# A nanobody against a Clostridium phage head-tail connector protein

How can a binder bury a greasy helical surface while satisfying the polar groups scattered around it? That was the problem posed by this site on the phage gp6-like head-tail connector protein from Clostridium, where leucine, valine and isoleucine side chains lie among tyrosines and acidic residues. Covering hydrocarbon releases ordered water, but covering a carboxylate is costly unless a new partner replaces that water.

Nothing was tested at the bench: all structures and effects on binding are model predictions.

Target sequence: MDLEQVKKFLRVDFSEDDTYITLLIDVAKEYIVDAVGKYDETSARYKLLLFNIVSTLYENRQYTIDRSNEKVAYTLKSIILQLQL

Starting nanobody (VHH): QVQLQESGGGLVQAGGSLRLSCAASGSSSSFYSMGWYRQAPGKEREFVAAILRSGSTYYADSVKGRFTISRDNAKNTVYLQMNSLKPEDTAVYYCAVLESSYSFRWYWGQGTQVTVSS

Here is the predicted structure of the unmutated complex.
């Protein structure tokens, strides 16, 4: 049920991007599993990590100019390291 | 520092076919996602198709049944087979990849023009 929860987090209330957002959710889960070894659907920290990864990827598509996400990537790496402990 | 080279665009009559290719090179041999987006004049860039490292595929509703995406992981290359082309498919097609080890952003190609005449 991540699609509707993610759409609420992104503040998306239309359906035209549902397939794209589903793709981003699946990509984010693969990233988390690669980085941490698992994705725990019951954990608020894992959901927060998922939501932020998807949001970062989704916002990059919406802008017409190239944007650097280095600060966001650094923040997400810090959360990932904490989860690996 | 991913570099993308698209090829395979061109002019084709409605009902025809084209095959796009995009070769990725640079600092990584692994991509979570490889895919295609398109932008027609005066419109926003829209998602067309993507394929994950796992082989899972995703298609926009407007292209389902007509377009097929595939990837060759050994060559870091993604392909888009476009059949039954319509004038509405006319756009610049951009390759996009998400590298597993770098940043949480898409890397984009320079685009290849696809023009479908009626």

Numbering is sequential along each chain and follows no antibody scheme. Every substitution was made in the binder, on the current lead, meaning the best design up to that point.

## The aromatic contacts of CDR2 and CDR3

Trial 1 combined Y58N and F104Y. Tyr58, in CDR2, lay against target Thr19, Thr22, Leu23 and Asp26 and hydrogen-bonded to that aspartate. Phe104, in CDR3, rested on target Tyr31, Ile53 and Leu76. The predicted binding verdict was strongly unfavorable. No reliable pose emerged, so the new contacts were unknown, and this trial could not separate the two substitutions. The starting design remained the current lead.

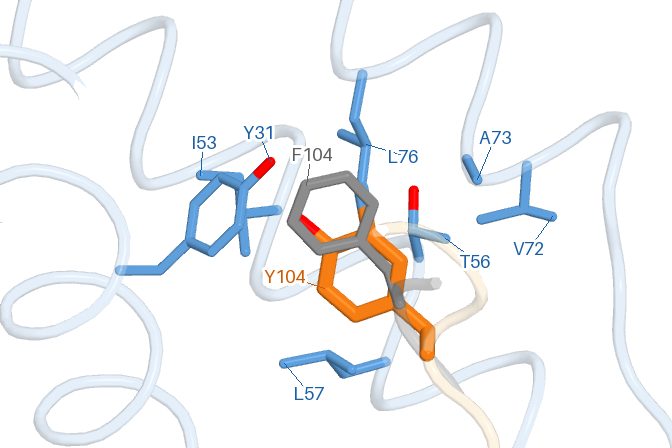
F104Y near target Tyr31, Ile53 and Leu76, with the old side chain gray, the new one orange and target residues blue. These views use one predicted model apiece and draw its polar contacts as dashes; the text counts only contacts that most of the models share.

## CDR3 and its neighbors

Trial 2 made S100R at a CDR3 serine that had no steady contact with the target. Afterward, the binder was predicted to hold on more tightly than the current lead. Arg100 formed a salt bridge with target Asp34, while the binder's Arg53 moved from that aspartate to target Glu30. Binder Leu52 also reached target Val27, and the backbone of binder Tyr102 hydrogen-bonded to target Tyr31. An additional cation probably allowed both acids to be paired at once. S100R was carried forward.

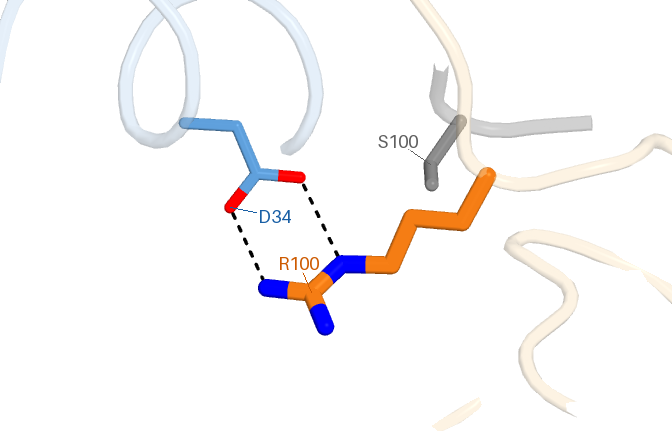
S100R beside target Asp34.

Trial 3 paired L52I with F104Y. Leu52, in CDR2, covered target Leu23 and Val27, while Phe104 now touched target Tyr31, Ile53 and Leu57. Predicted affinity came out at parity, and neither substitution was kept. The β-branched Ile52 only grazed the target, whereas Tyr104 added target Thr56, Ala73 and Leu76 to its contacts. A loss and a gain may have canceled. Tyrosine was tolerated here, which cast suspicion on Y58N in trial 1, although the backgrounds differed.

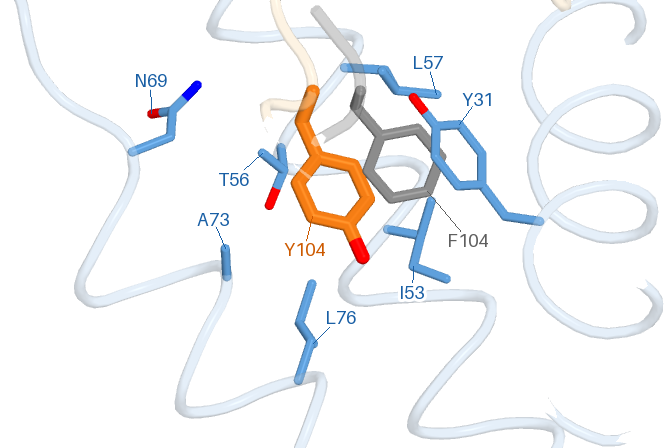
F104Y among target Tyr31, Ile53, Thr56, Leu57, Ala73 and Leu76.

Trial 4 introduced W106F in CDR3, where tryptophan brushed target Leu57 and Asp66. The computed binding verdict was steady. Phe106 settled against target Leu57 and Ile65, while binder Leu52 lost target Val27. Either aromatic ring apparently served, and the lead kept its tryptophan.

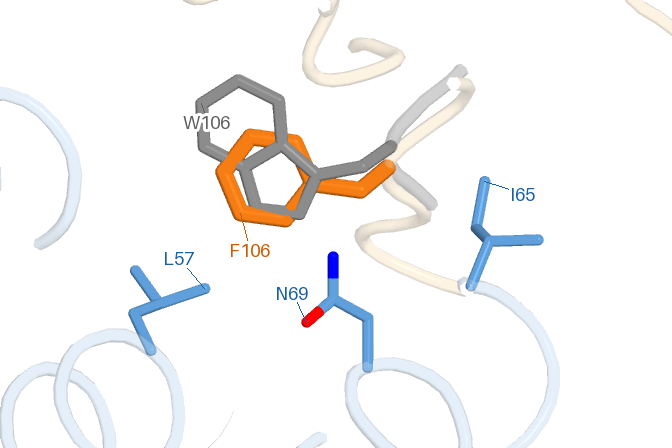
W106F near target Leu57, Ile65 and Asn69.

Trial 5 made Y102A at the CDR3 residue whose backbone hydrogen-bonded to target Tyr31. The variant's modelled affinity seemed about the same as that of the current lead, which was retained. Ala102 made only glancing contact with target Tyr31 and Ala73, and binder Phe104 gained target Val27. Since a whole ring could be removed at no evident cost, it probably contributed little in this design.

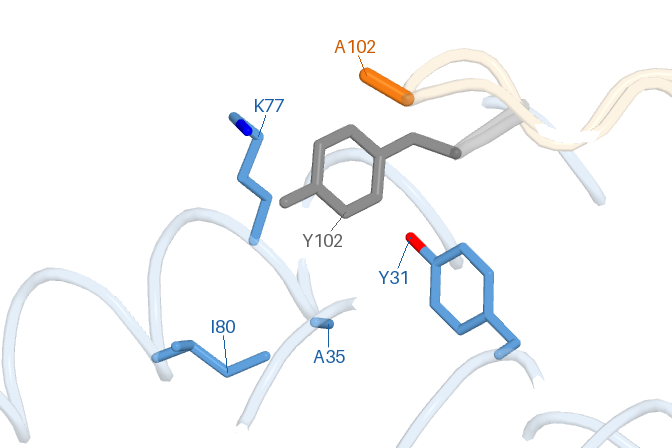
Y102A near target Tyr31, Lys77 and Ile80.

Trial 6 made R100D, replacing the arginine paired with target Asp34. For this substitution, the predicted verdict was unfavorable. Asp100 put a negative charge close to that aspartate, and binder Arg53 returned to it, giving up its salt bridge with target Glu30. Repulsion and the lost pairing were the likely causes. Arg100 stayed, having outperformed both a neutral and an acidic residue.

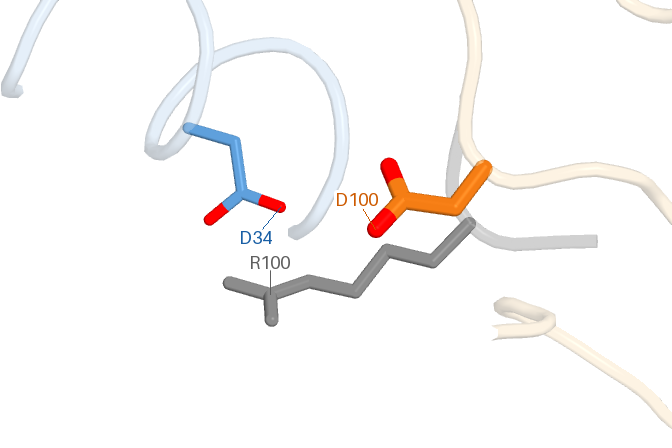
R100D beside target Asp34.

## Position 58 and the helix around target Asp26

Trial 7 tested Y58Q, at the tyrosine that spanned target Thr19, Thr22, Leu23 and Asp26. The binder was then expected to grip the target more loosely than the current lead, and the substitution was dropped. Gln58 touched only target Leu23. Glutamine can donate hydrogen bonds, but it made none to target Asp26, perhaps because its flexible chain could not place a donor as the rigid phenol did.

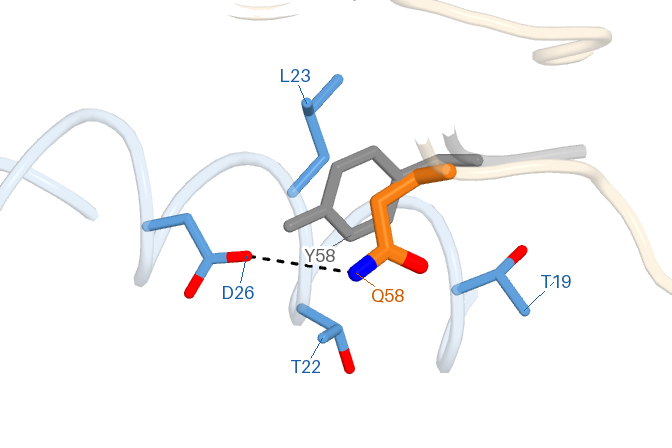
Y58Q facing target Thr19, Thr22, Leu23 and Asp26.

Trial 8 replaced the same tyrosine with a larger aromatic residue, Y58W. The result was a large predicted loss of affinity, so Tyr58 remained. Trp58 covered target Thr22, Leu23 and Asp26 but lacked the hydrogen bond, and binder Arg53 again left target Glu30 for Asp34. A new hydrogen bond from binder Ser54 to target Glu30 did not compensate. Ring surface alone appeared insufficient without a suitably placed donor.

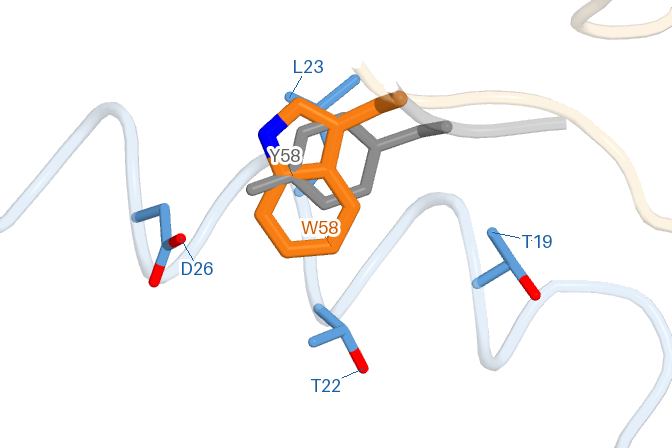
Y58W facing target Thr19, Thr22, Leu23 and Asp26.

Trial 9 combined Y58V and Y102H, altering the side chain bonded to target Asp26 and the residue whose backbone bonded to target Tyr31. Predicted binding worsened sharply, and both were discarded. Val58 reached only target Thr19 and Leu23, while His102 hydrogen-bonded to target Tyr31 and touched Lys77. The earlier single substitutions made Y58V the likelier cause, though an effect of histidine could not be excluded.

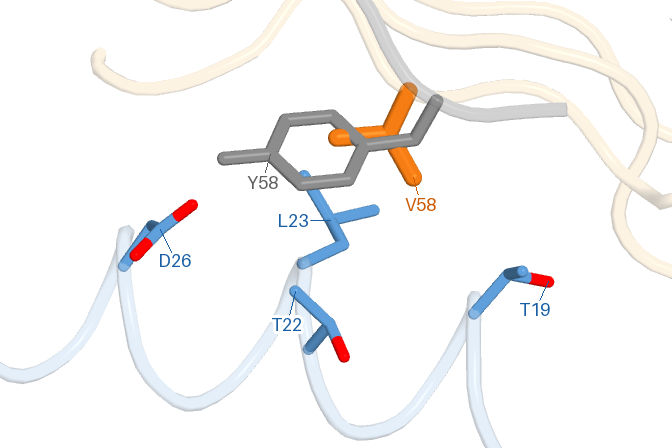
Y58V facing target Thr19, Thr22, Leu23 and Asp26.

## The hydrophobic center around target Leu23 and Val27

Trial 10 brought together A50N and L98F. Ala50, in CDR2, sat against target Leu23, and Leu98, in CDR3, by now only skimmed target Val27. This variant's computed affinity appeared higher than that of the current lead. Asn50 kept the contact with target Leu23, while Phe98 spread across target Val27, Tyr31 and Leu57. Elsewhere, binder Tyr37 gained target Arg61, the backbone of binder Ser101 bonded to target Tyr31, and binder Arg53 switched from target Glu30 to Asp34. Fuller coverage by the ring was a plausible explanation, but neither substitution was tested alone. Both were carried forward.

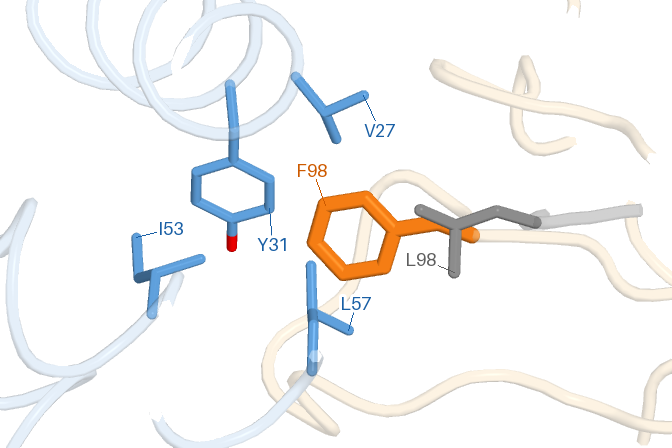
L98F among target Val27, Tyr31, Ile53 and Leu57.

Trial 11 made F98M at the ring covering target Val27, Tyr31 and Leu57. Here the predicted verdict was strongly unfavorable, and Phe98 was retained. Met98 still reached target Val27 and Leu57 but missed Tyr31, and binder Tyr37 lost its hydrogen bond to target Tyr20. Like leucine earlier, methionine supplied hydrophobic bulk without engaging target Tyr31, suggesting that a broad, flat ring suited this spot.

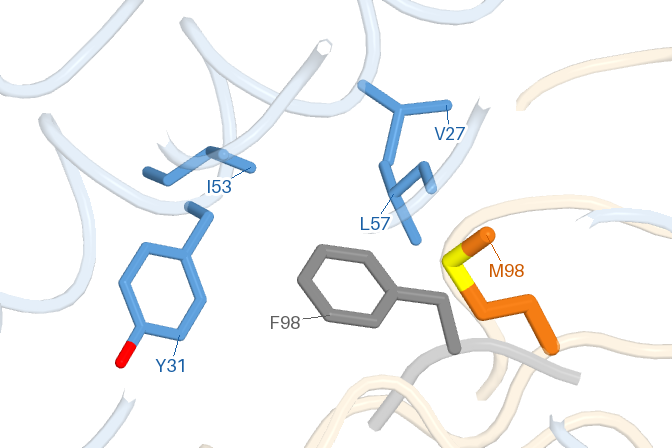
F98M among target Val27, Tyr31, Ile53 and Leu57.

## The surrounding loop contacts

Trial 12 made Y58L. In the current lead, Tyr58 touched target Leu23 and Asp26 and still hydrogen-bonded to the latter. After the substitution, the modelled hold on the target was far looser, so it was not kept. Leu58 contacted target Thr19 and Leu23 but had no donor for Asp26. Binder Tyr37 also lost its bond to target Tyr20, and binder Leu52 lost target Leu23, so the disturbance apparently spread across the interface.

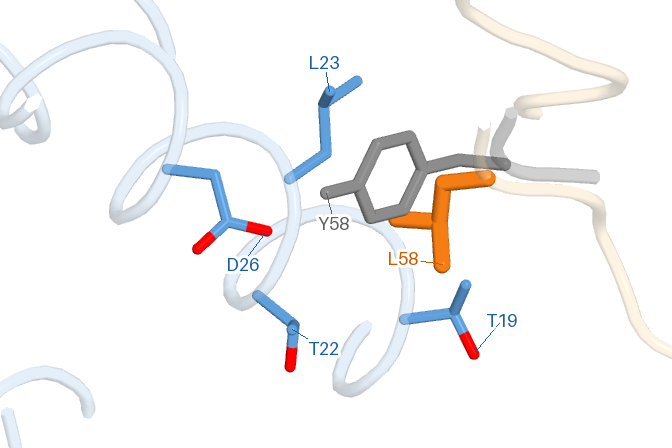
Y58L facing target Thr19, Thr22, Leu23 and Asp26.

Trial 13 paired S33I with S103G. Ser33, in CDR1, lay against target Val27, and Ser103, in CDR3, lightly touched target Ala73. Predicted affinity fell steeply, and the lead was unchanged. The variant could not be placed on the target with confidence. Isoleucine might have crowded the interface, or glycine loosened the loop, but no contacts were available to decide.

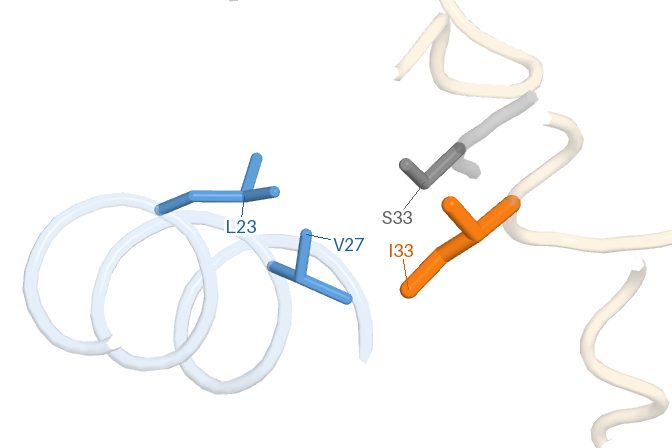
S33I near target Leu23 and Val27.

Trial 14 introduced R105Q in CDR3, where arginine made marginal contact with target Leu57, Asn60, Asp66 and Arg67. The expected binding verdict was steady, and the lead kept Arg105. Gln105 merely brushed target Leu57 and Asn60. Unlike Arg100, this arginine had no salt bridge to lose, which probably made its charge dispensable.

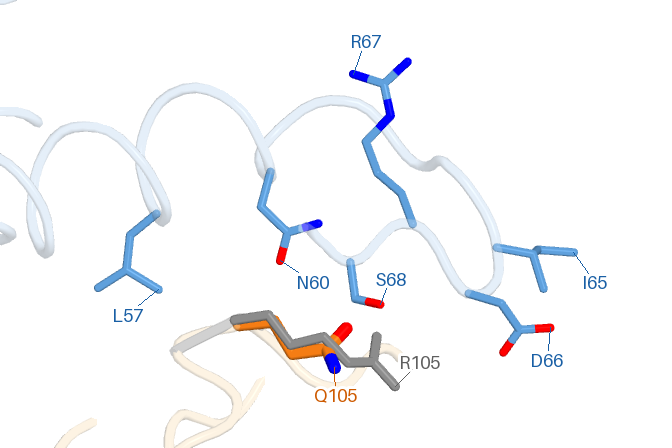
R105Q near target Leu57, Asn60, Asp66 and Arg67.

## CDR2 and CDR1 along the acidic helix

Trial 15 combined R53S and Y58L in CDR2. Arg53 formed a salt bridge with target Asp34, and Tyr58 a hydrogen bond with target Asp26. The variant's predicted affinity was far lower than that of the current lead. It yielded no dependable pose and was set aside. Because Y58L had been very damaging alone, the result said little about Arg53.

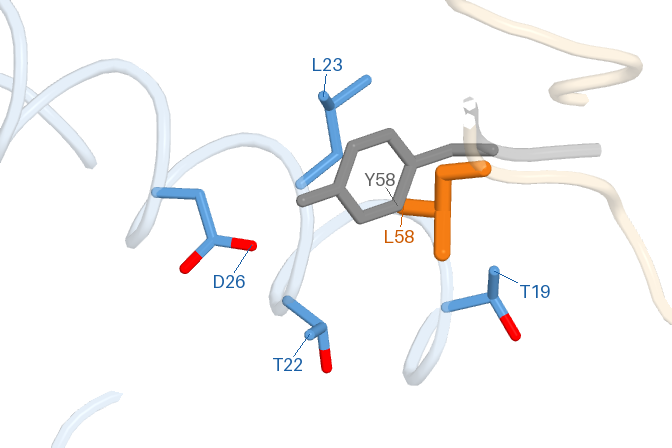
Y58L near target Thr19, Thr22, Leu23 and Asp26.

Trial 16 tested Y58S, exchanging the phenol that lay against target Leu23 and Asp26 for a small alcohol. The computed verdict was strongly unfavorable, with no trustworthy pose, and Tyr58 stayed. Serine retained a hydroxyl but was presumably too short to deliver it to target Asp26 or to cover Leu23.

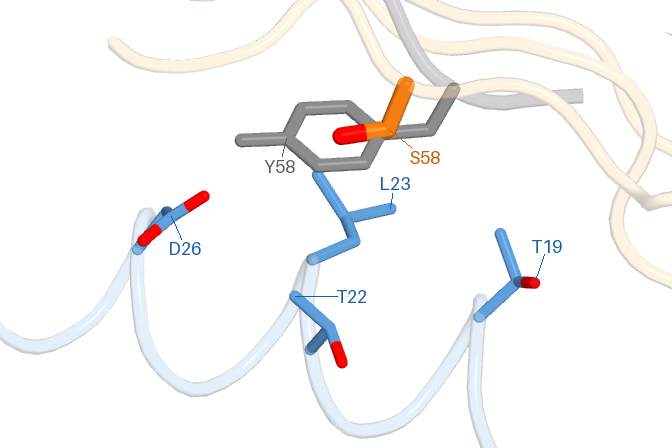
Y58S near target Thr19, Thr22, Leu23 and Asp26.

Trial 17 made N50L at the asparagine resting on target Leu23. The binder was predicted to hold on far more loosely, so Asn50 was kept. The pose was too uncertain to reveal new contacts. Leucine might seem a natural partner for another leucine, but the smaller alanine and the flat amide of asparagine had both been accommodated, suggesting limited room.

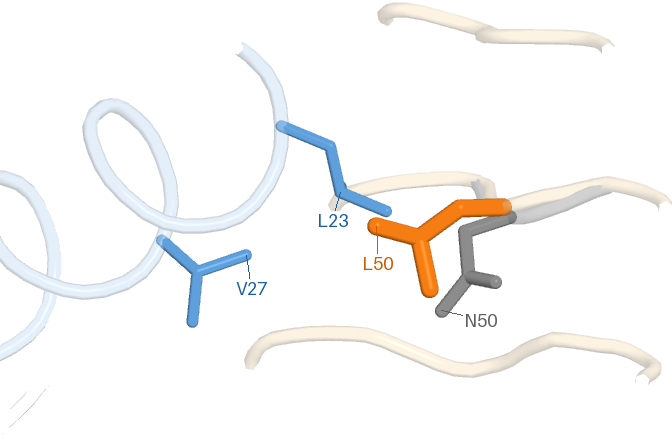
N50L near target Leu23 and Val27, with the variant superimposed on the earlier design's pose.

Trial 18 paired Y32R with L52H. Tyr32, in CDR1, lay along target Glu30, Tyr31 and Asp34 and hydrogen-bonded to Asp34, while Leu52 covered target Leu23, Val27 and Glu30. The outcome was a large predicted loss of affinity, and neither was adopted. No credible pose was found. Losing the ring or putting a polar imidazole against hydrocarbon could each have been responsible.

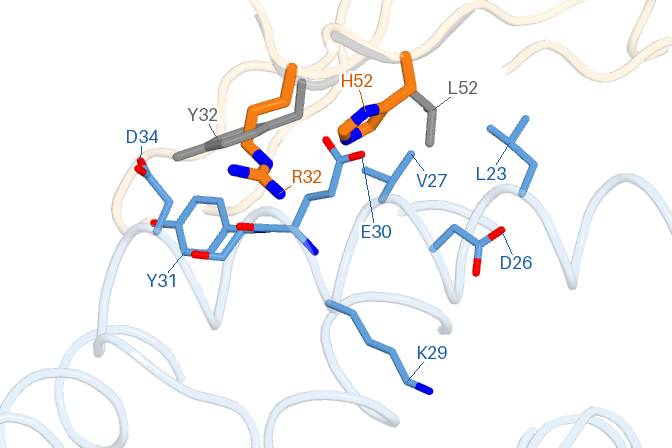
Y32R and L52H near target Leu23, Val27, Glu30, Tyr31 and Asp34, with the variant superimposed on the earlier design's pose.

## The complete interface

The best design overall came from trial 10 and carried A50N, L98F and S100R. It was predicted to bind far better than the starting nanobody, with moderate confidence in the modelled interface.

Final sequence: QVQLQESGGGLVQAGGSLRLSCAASGSSSSFYSMGWYRQAPGKEREFVANILRSGSTYYADSVKGRFTISRDNAKNTVYLQMNSLKPEDTAVYYCAVFERSYSFRWYWGQGTQVTVSS

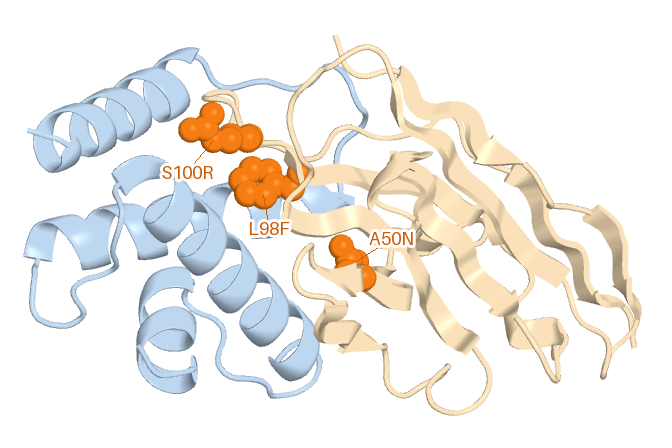
The final complex, with the target pale blue, the binder pale orange and side chains that differ from the start as orange spheres.

## What this target wants from a binder

The predictions favored tyrosine at binder position 58, probably because it both covered target Leu23 and donated a hydrogen bond to Asp26. Every variant that replaced it fared worse. They also favored phenylalanine at 98, across target Val27, Tyr31 and Leu57, arginine at 100, paired with target Asp34, and a compact residue at 50.

Binder Tyr32, Leu52, Arg53 and Phe104 supplied further contacts, as did framework Tyr37 and Phe47 around target Tyr20, but their individual contributions were not isolated. Positions 102, 105 and 106 each tolerated the single substitution tried there.

The predictions argued against an acid facing target Asp34, methionine at binder position 98 and leucine at 50. Overall, they favored aromatic rings over the target's hydrophobic center, with well-placed donors and positive charge along its acidic edge.